The target is an aminoacyl carrier protein from an unclassified Streptomyces: MPYRGSVDEIMRSVAEAVRHHSARADAPASLPDADAPLKEAGLDSLALVGLLSHLEEHFAVFFPDRMLTRETFHSVRTVAEAVRELRGEG

The starting design is a minibinder of 94 residues: SLFRKLLVELMYKNARPLRKMYSKRVGVDEGAELSEEFDEEIEEAIKDIVDDVMEAAAEEEGEEDEEDKLVDIVLKVRIDVRKIYLRRLKKLKN

Co-folded model of the target and the binder:
């Protein structure tokens, strides 16, 4: 059962954070697709300010400068992979 | 511009969470060692950082999507604000 819980929990929490910071006023109750570009999920550039603080506080992590890139914040999956790396979960 | 104004405002709004997080990381007691003057200095630095990053981005020639450029600006501002916070907090520790 090694894949149940940890990756899904991180991805779910990231998806919930993205939905929370989405600019869409009529955002659906469903979570954004894990592989969709965050901009297509309604996350505009200014929302990154709040999203970064949200993720760092929720996961108790500190994104190093090398991770503060468009590639890291491309999708829920890429963000979750960065969080997993910072927490040492494999 | 409206983007500049909103970015500055959002960085101010996030200043207290950032101050708390960075103080804990550096080991500074924010309640005992940080002042209104410290906060004012950070707020002025935020304005300068945003202006500098946006000016540099405007000088770049490219065919990148406008939203992608704005994301890069936000991320660079966050990096530079972090550097200023950490530098000034470390000075207080000494």
């Amino acid at each position: 059962m090694p894949y149940r819980g940890s990756v899904d929990e991180i991805m779910r929490s990231v998806a919930e954070a993205v939905r929370h910071h989405s600019a869409r006023a009529d955002a659906p109750a469903s979570l954004p697709d894990a592989d969709a570009p965050l901009k297509e999920a309604g996350l505009d550039s200014l929302a990154l300010v709040g999203l970064l603080s949200h993720l760092e506080e929720h996961f108790a992590v500190f994104f190093p400068d090398r991770m503060l890139t468009r590639e890291t914040f491309h999708s829920v999956r890429t963000v979750a992979e960065a969080v997993r790396e910072l927490r040492g979960e494999g | 511009s409206l983007f500049r104004k909103l970015l500055v405002e959002l960085m101010y709004k996030n200043a207290r969470p950032l101050r708390k997080m960075y103080s804990k990381r550096v080991g500074v007691d924010e309640g005992a060692e940080l002042s209104e003057e410290f906060d004012e200095e950070i707020e002025e630095a935020i304005k300068d950082i945003v202006d500098d990053v946006m000016e540099a981005a405007a000088e770049e020639e490219g065919e990148e999507d406008e939203e992608d450029k704005l994301v890069d600006i936000v991320l660079k501002v966050r990096i530079d604000v972090r550097k200023i916070y950490l530098r000034r907090l470390k000075k207080l520790k000494n």

Nothing here has been tested at the bench; the structures and all effects on binding are a model's predictions.

The site is largely helical, with a hydrophobic stretch running from target Leu46 through Leu48, Val49 and Leu52 to Leu68. Nearby, the target offers the aromatic Phe62 and the charged Glu56, Asp65 and Arg70. The binder's first helix lies against target Leu46, Val49 and Phe62, while its third helix covers target Leu48, Leu52 and Leu68 and forms salt bridges to those charges.

Each trial modifies the baseline, the best design so far, and is compared with it.

## Trial 1: Positions 14 and 72

What does N14I+D72E do? The modelled interface deteriorates sharply, and neither change is kept. On the binder's first helix, Ile14 still meets target Val49 but cannot make asparagine's hydrogen bond to target Ser53. On the third, Glu72 retains aspartate's charge yet loses the salt bridge to target Arg70. Binder Phe3, Leu6 and Leu7 also leave target Leu46, so the disturbance spreads.

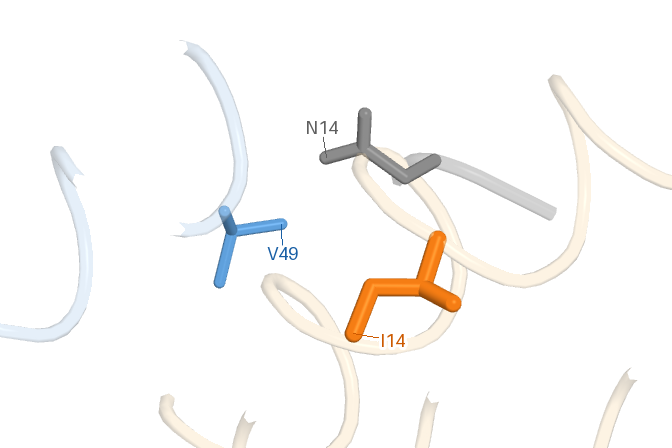
N14I beside target Val49, with the old binder laid onto the new pose; the old side chain is gray, the new one orange and the target blue. Here and below, any dashes link polar atoms that lie close in one sampled model; the text goes by what most predictions agree on, which may be fewer bonds.

## Trial 2: Positions 25 and 78

How does the binder fare when R25I+R78Y replaces two arginines? The prediction is essentially unchanged, and the baseline stands. Binder Ile25 rests against target Phe62, as arginine does. Binder Tyr78 stays on target Leu52 and trades a salt bridge to target Glu56 for packing and a hydrogen bond, apparently an even exchange.

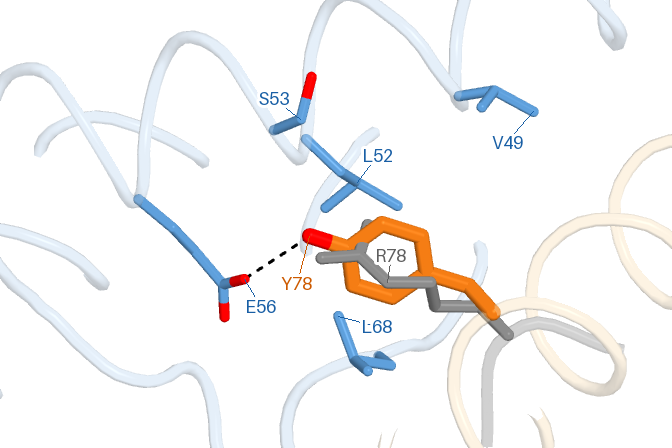
R78Y among target Val49, Leu52, Ser53, Glu56 and Leu68.

## Trial 3: Positions 6 and 78

What follows from L6I+R78P? A large predicted loss rules the pair out. In the baseline, binder Leu6 meets target Leu46, and binder Arg78 meets target Leu52 and Glu56; the variant cannot be placed reliably. Proline is the likelier cause, since it lacks the backbone hydrogen bond donor that the third helix needs.

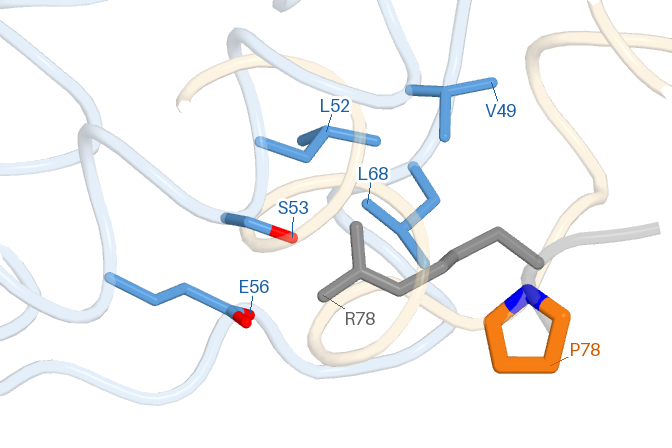
R78P near target Leu52 and Glu56, with the variant laid onto the earlier design's pose.

## Trial 4: Positions 25 and 67

Does R25K+E67Q make a difference? Hardly any is predicted, so the baseline remains. Binder Lys25 loses arginine's steady contact with target Phe62. Binder Gln67 only grazes target Ser45, whose backbone forms a hydrogen bond with the original glutamate. Neither interaction seems essential here.

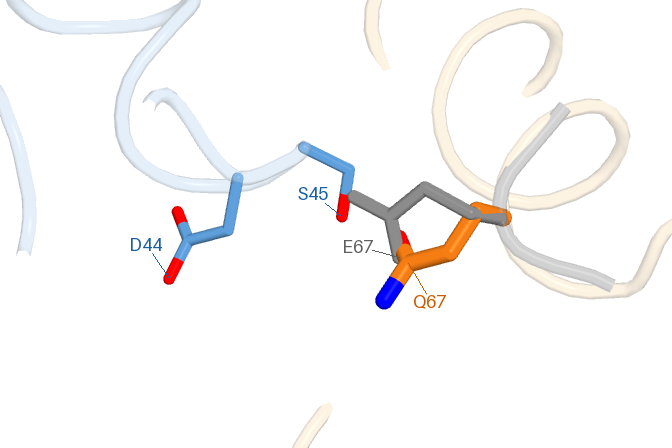
E67Q beside target Asp44 and Ser45.

## Trial 5: Positions 6 and 83

What should we expect of L6F+K83R? The modelled interface holds level, and the changes are set aside. Binder Phe6 takes over leucine's contact with target Leu46. Binder Arg83 forms a salt bridge to target Asp65, which lysine scarcely reaches. Such a bridge may add little because water competes for both charges.

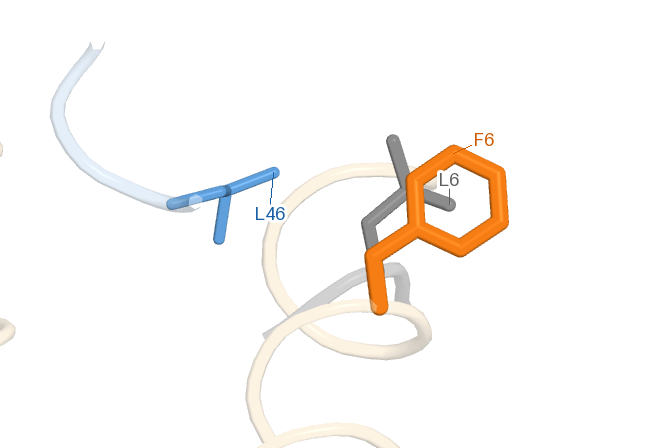
L6F against target Leu46.

## Trial 6: Positions 21 and 79

Where does M21R+I79V leave the design? It is predicted to be about even with the baseline, which stays. Binder Met21 only brushes the target, whereas Arg21 lies against target Glu56 and Phe62 and hydrogen-bonds to the backbone of target Glu56 and Val61. Binder Val79 keeps isoleucine's contacts with target Asp65 and Leu68. Binder Arg82, however, comes off target Phe62, perhaps offsetting the additions.

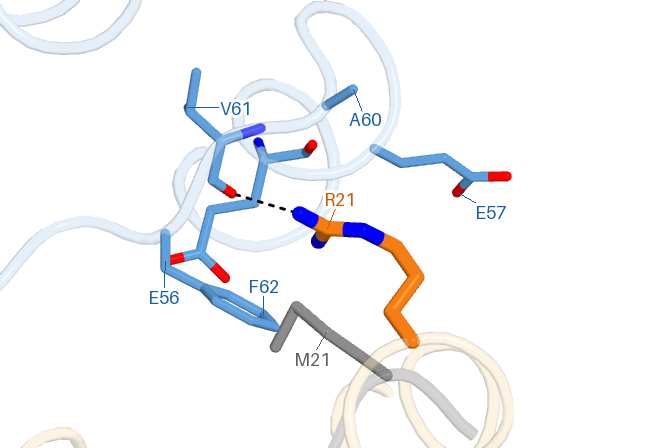
M21R near target Glu56, Val61 and Phe62.

## Trial 7: Positions 74 and 75

How does the third helix respond to V74A+L75K? The predicted loss is severe, and the pair is dropped. In the baseline, binder Val74 touches target Ser45, and binder Leu75 nestles among target Leu48, Leu68, Thr69 and Phe73. The variant has no dependable pose. Burying lysine's charge among those mostly nonpolar groups is probably costly, although the smaller alanine may contribute.

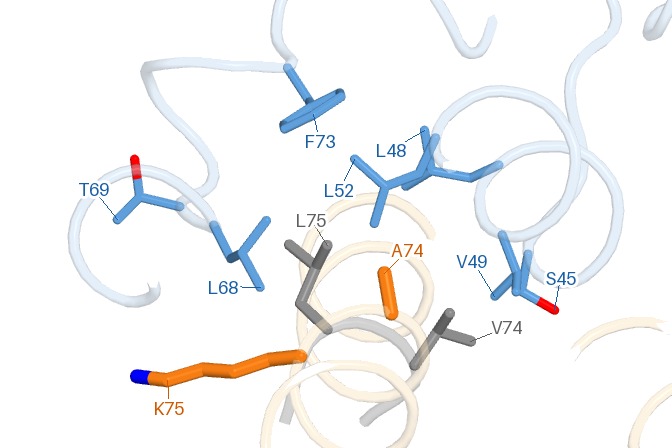
V74A+L75K with target Ser45, Leu48, Leu68, Thr69 and Phe73.

## Trial 8: Positions 7 and 70

What happens when L7S+L70F replaces two leucines? The modelled interface deteriorates badly, leaving the baseline in place. Binder Ser7 loses leucine's hold on target Leu46, and binder Phe3 and Met11 lose their packing too. Binder position 70 only skims target Ser45 with either side chain. This suggests that a small polar residue at position 7 loosens the first helix from the target.

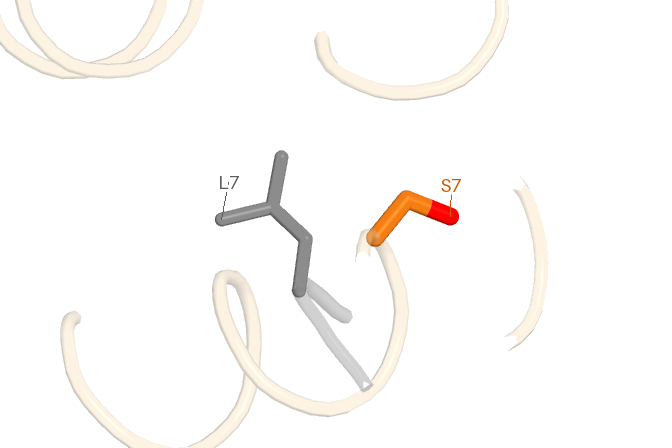
L7S, with the old binder laid onto the new pose and no target residue near enough to draw.

## Trial 9: Positions 7 and 68

And what of L7N+D68E? It brings a large predicted loss and is discarded. Binder Glu68 preserves aspartate's salt bridges to target Lys39 and Arg70. Binder Asn7, unlike leucine, fails to settle on target Leu46, and binder Phe3 again lets go. Suspicion falls on polarity at position 7, though that change is not tested alone.

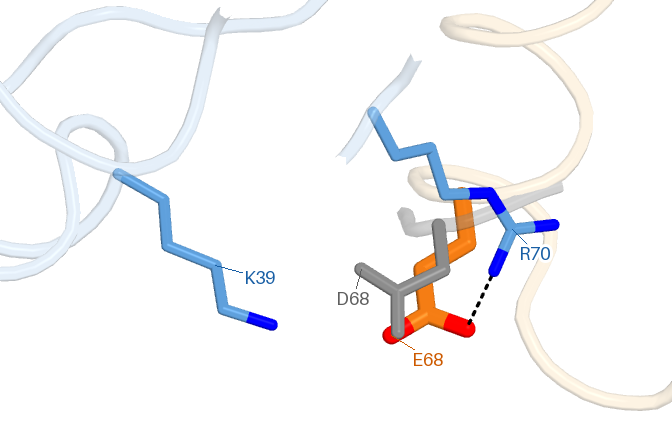
D68E with target Lys39 and Arg70.

## Trial 10: Positions 11 and 14

What comes of adding rings to the first helix with M11H+N14F? The modelled interface deteriorates greatly, so neither is retained. Binder His11 loses methionine's contact with target Val49. Binder Phe14 reaches target Val49 and Leu52 but gives up the hydrogen bond to target Ser53. Binder Phe3, Leu7 and Leu10 leave target Leu46, suggesting that the helix sits differently.

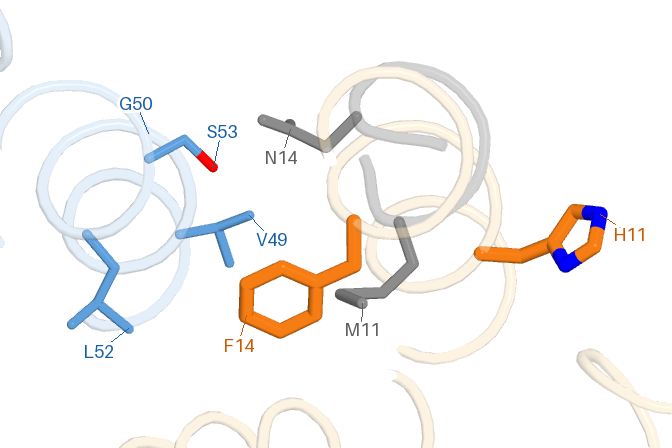
M11H+N14F near target Val49, Gly50, Leu52 and Ser53.

## Trial 11: Positions 22 and 82

Which way does Y22M+R82V move the prediction? Neither way appreciably, and the baseline holds. Both binder positions still touch target Phe62. Valine gives up binder Arg82's salt bridges to target Glu56 and Asp65 and its hydrogen bond to the backbone of target Phe63, so those polar links appear dispensable in this setting.

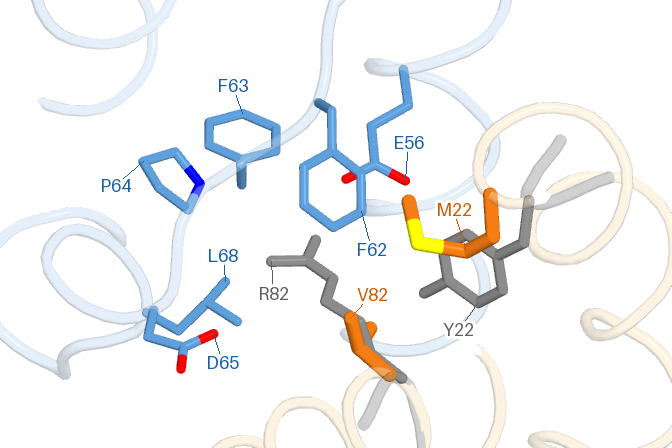
Y22M+R82V around target Glu56, Phe62, Phe63 and Asp65.

## Trial 12: Positions 7 and 79

How does L7F+I79D compare? It is rejected with a heavy predicted loss. Binder Leu7 ordinarily meets target Leu46, and binder Ile79 meets target Asp65 and Leu68, but the variant's placement is too uncertain to read. Aspartate plausibly repels target Asp65 while removing nonpolar packing; the bulkier binder Phe7 may also fit poorly.

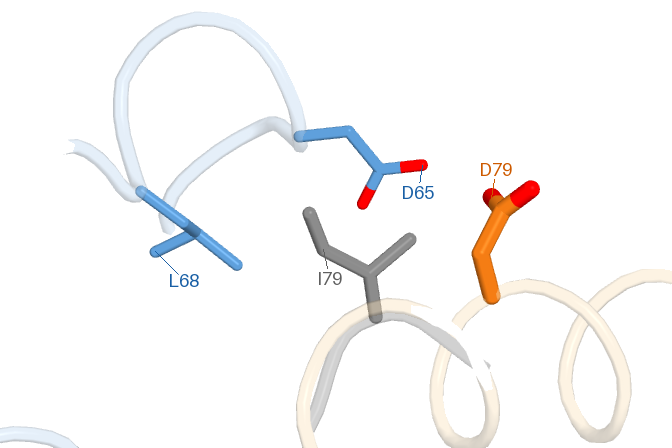
I79D beside target Asp65 and Leu68.

## Trial 13: Positions 6 and 79

What is the effect of L6M+I79L? The modelled interface is much the same, and the baseline continues. Binder Met6 maintains the contact with target Leu46, and binder Leu79 those with target Asp65 and Leu68. Both positions seem to accept hydrophobic side chains of several shapes.

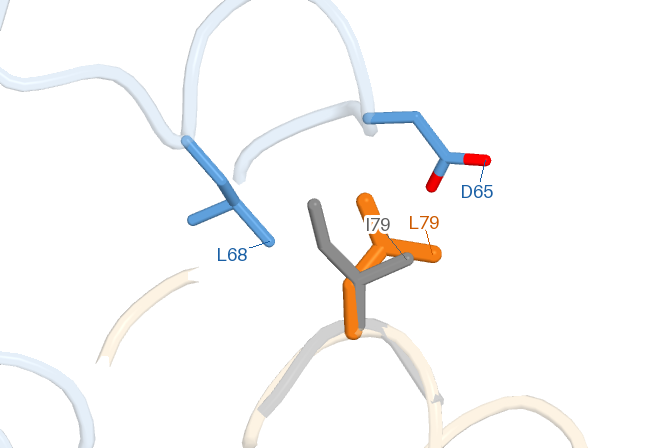
I79L next to target Asp65 and Leu68.

## Trial 14: Positions 3 and 78

Does F3E+R78Y shift the balance? There is no clear predicted gain or loss, and the pair is not adopted. Binder Glu3 retains only a trace of phenylalanine's contact with target Leu46, while binder Leu70 now meets target Ser45 and Leu46, possibly compensating. Binder Tyr78 again touches target Leu52 and replaces the salt bridge to target Glu56 with a hydrogen bond.

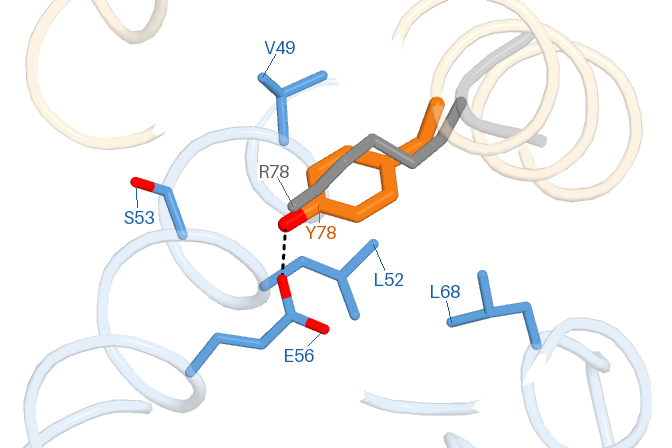
R78Y facing target Val49, Leu52, Ser53, Glu56 and Leu68.

## Trial 15: Positions 68 and 78

What does D68S+R78W bring? The modelled interface improves, and this design becomes the baseline. Where binder Arg78 touches target Leu52 and pairs with target Glu56, Trp78 spreads across target Val49, Leu52, Ser53 and Leu68. Binder Ser68 stays against target Arg70 but sheds the salt bridges to it and to target Lys39. Binder Tyr22 gains a hydrogen bond to target Glu56. Tryptophan's broad ring plausibly suits this hydrophobic patch, though the two changes' effects cannot be separated.

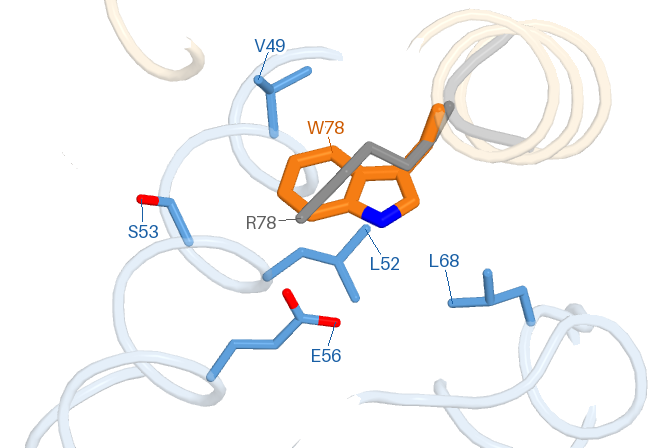
R78W among target Val49, Leu52, Ser53, Glu56 and Leu68.

## Trial 16: Positions 70 and 79

On this baseline, how does L70N+I79F fare? It yields a predicted gain, and both changes are carried forward. Binder Asn70, like leucine, hardly reaches target Ser45, and binder Phe79 has isoleucine's partners, target Asp65 and Leu68. Elsewhere, binder Met21 settles on target Phe62 and binder Val74 on target Leu48 and Val49, while other contacts lapse, including binder Tyr22's new hydrogen bond. The ring may fit more snugly, but the contacts do not single out a cause.

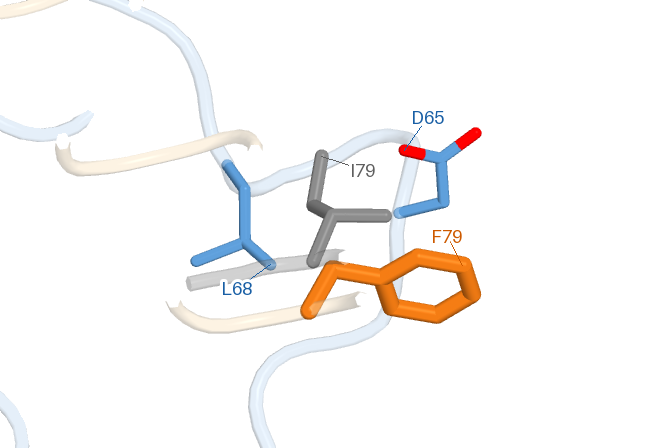
I79F against target Asp65 and Leu68.

## Trial 17: Positions 22 and 79

What happens with Y22T+F79M? The modelled interface deteriorates, so the baseline is retained. Binder Thr22 scarcely reaches target Phe62, on which tyrosine rests, while binder Met79 keeps phenylalanine's partners. Binder Leu18 leaves target Glu56 and Glu57, and binder Asn14 loses a backbone hydrogen bond with target Ser53. New salt bridges from binder Arg82 and Lys83 to target Asp65 apparently fail to compensate.

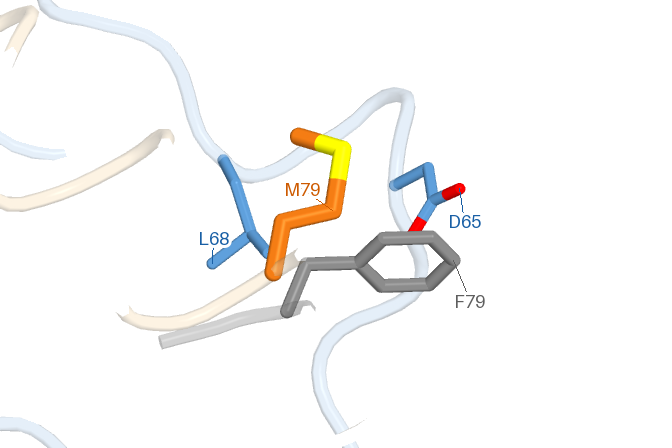
F79M beside target Asp65 and Leu68.

## Trial 18: Positions 10 and 25

How does the first helix take L10F+R25K? The prediction barely moves, and neither change is taken up. Binder Phe10 covers target Leu46 and Val49 as leucine does, and binder Lys25 here preserves the contact with target Phe62. The extra bulk at position 10 seems tolerated without reaching anything new.

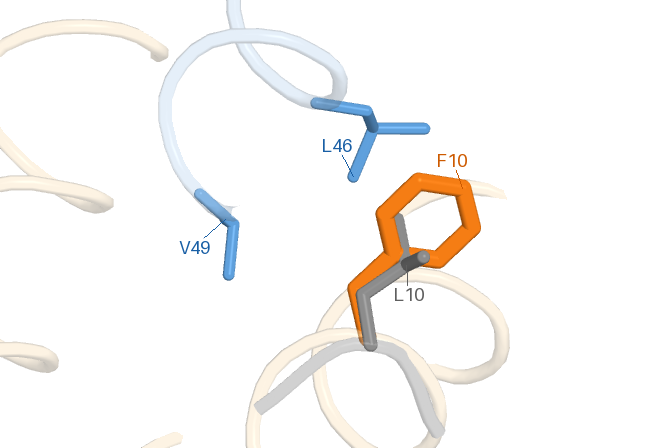
L10F with target Leu46 and Val49.

## Trial 19: Positions 22 and 79

What results from Y22L+F79Y? The predicted loss is large, and the baseline stays. Binder Leu22 still meets target Phe62, and binder Tyr79 still meets target Asp65 and Leu68, so these contacts do not explain it. As in trial 17, binder Asn14 loses its backbone hydrogen bond and binder Leu18 its packing. The added hydroxyl may be awkward to accommodate, or replacing binder Tyr22 may shift the first helix in this baseline.

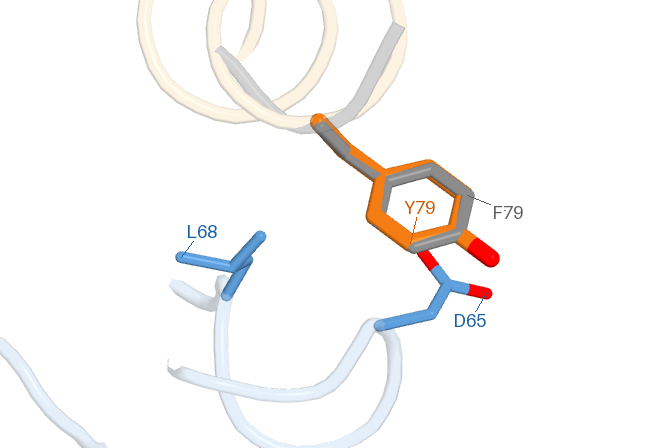
F79Y near target Asp65 and Leu68.

## The resulting design

The best design comes from trial 16 and carries D68S+L70N+R78W+I79F, a large predicted gain over the start: SLFRKLLVELMYKNARPLRKMYSKRVGVDEGAELSEEFDEEIEEAIKDIVDDVMEAAAEEEGEEDEESKNVDIVLKVWFDVRKIYLRRLKKLKN

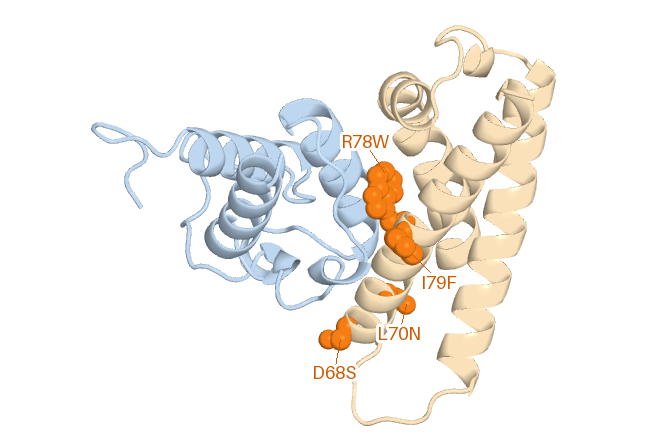
The whole final complex, with the target pale blue, the binder pale orange and the side chains that differ from the start as orange spheres.

The predictions favor a binder that covers the target's hydrophobic stretch with two helices. On the third helix, that means Val74 and Leu75 against target Leu48, Trp78 over target Val49, Leu52 and Leu68, and Phe79 beside target Asp65 and Leu68. On the first, it means Leu7 against target Leu46, Met11 against target Val49, a polar Asn14 to hydrogen-bond with target Ser53, and Tyr22 on target Phe62. Binder Asp72, paired with target Arg70, also looks worth keeping. Because all changes come in pairs, each preference is an inference.

There is predicted latitude for other hydrophobic side chains at binder positions 6 and 10, and for varied chemistry at 3, 25 and 82. Extra salt bridges show no clear benefit. The predictions argue against polar residues at binder position 7, hydrophobic ones at 14, a positive charge at 75, proline at 78, and aspartate or possibly tyrosine at 79.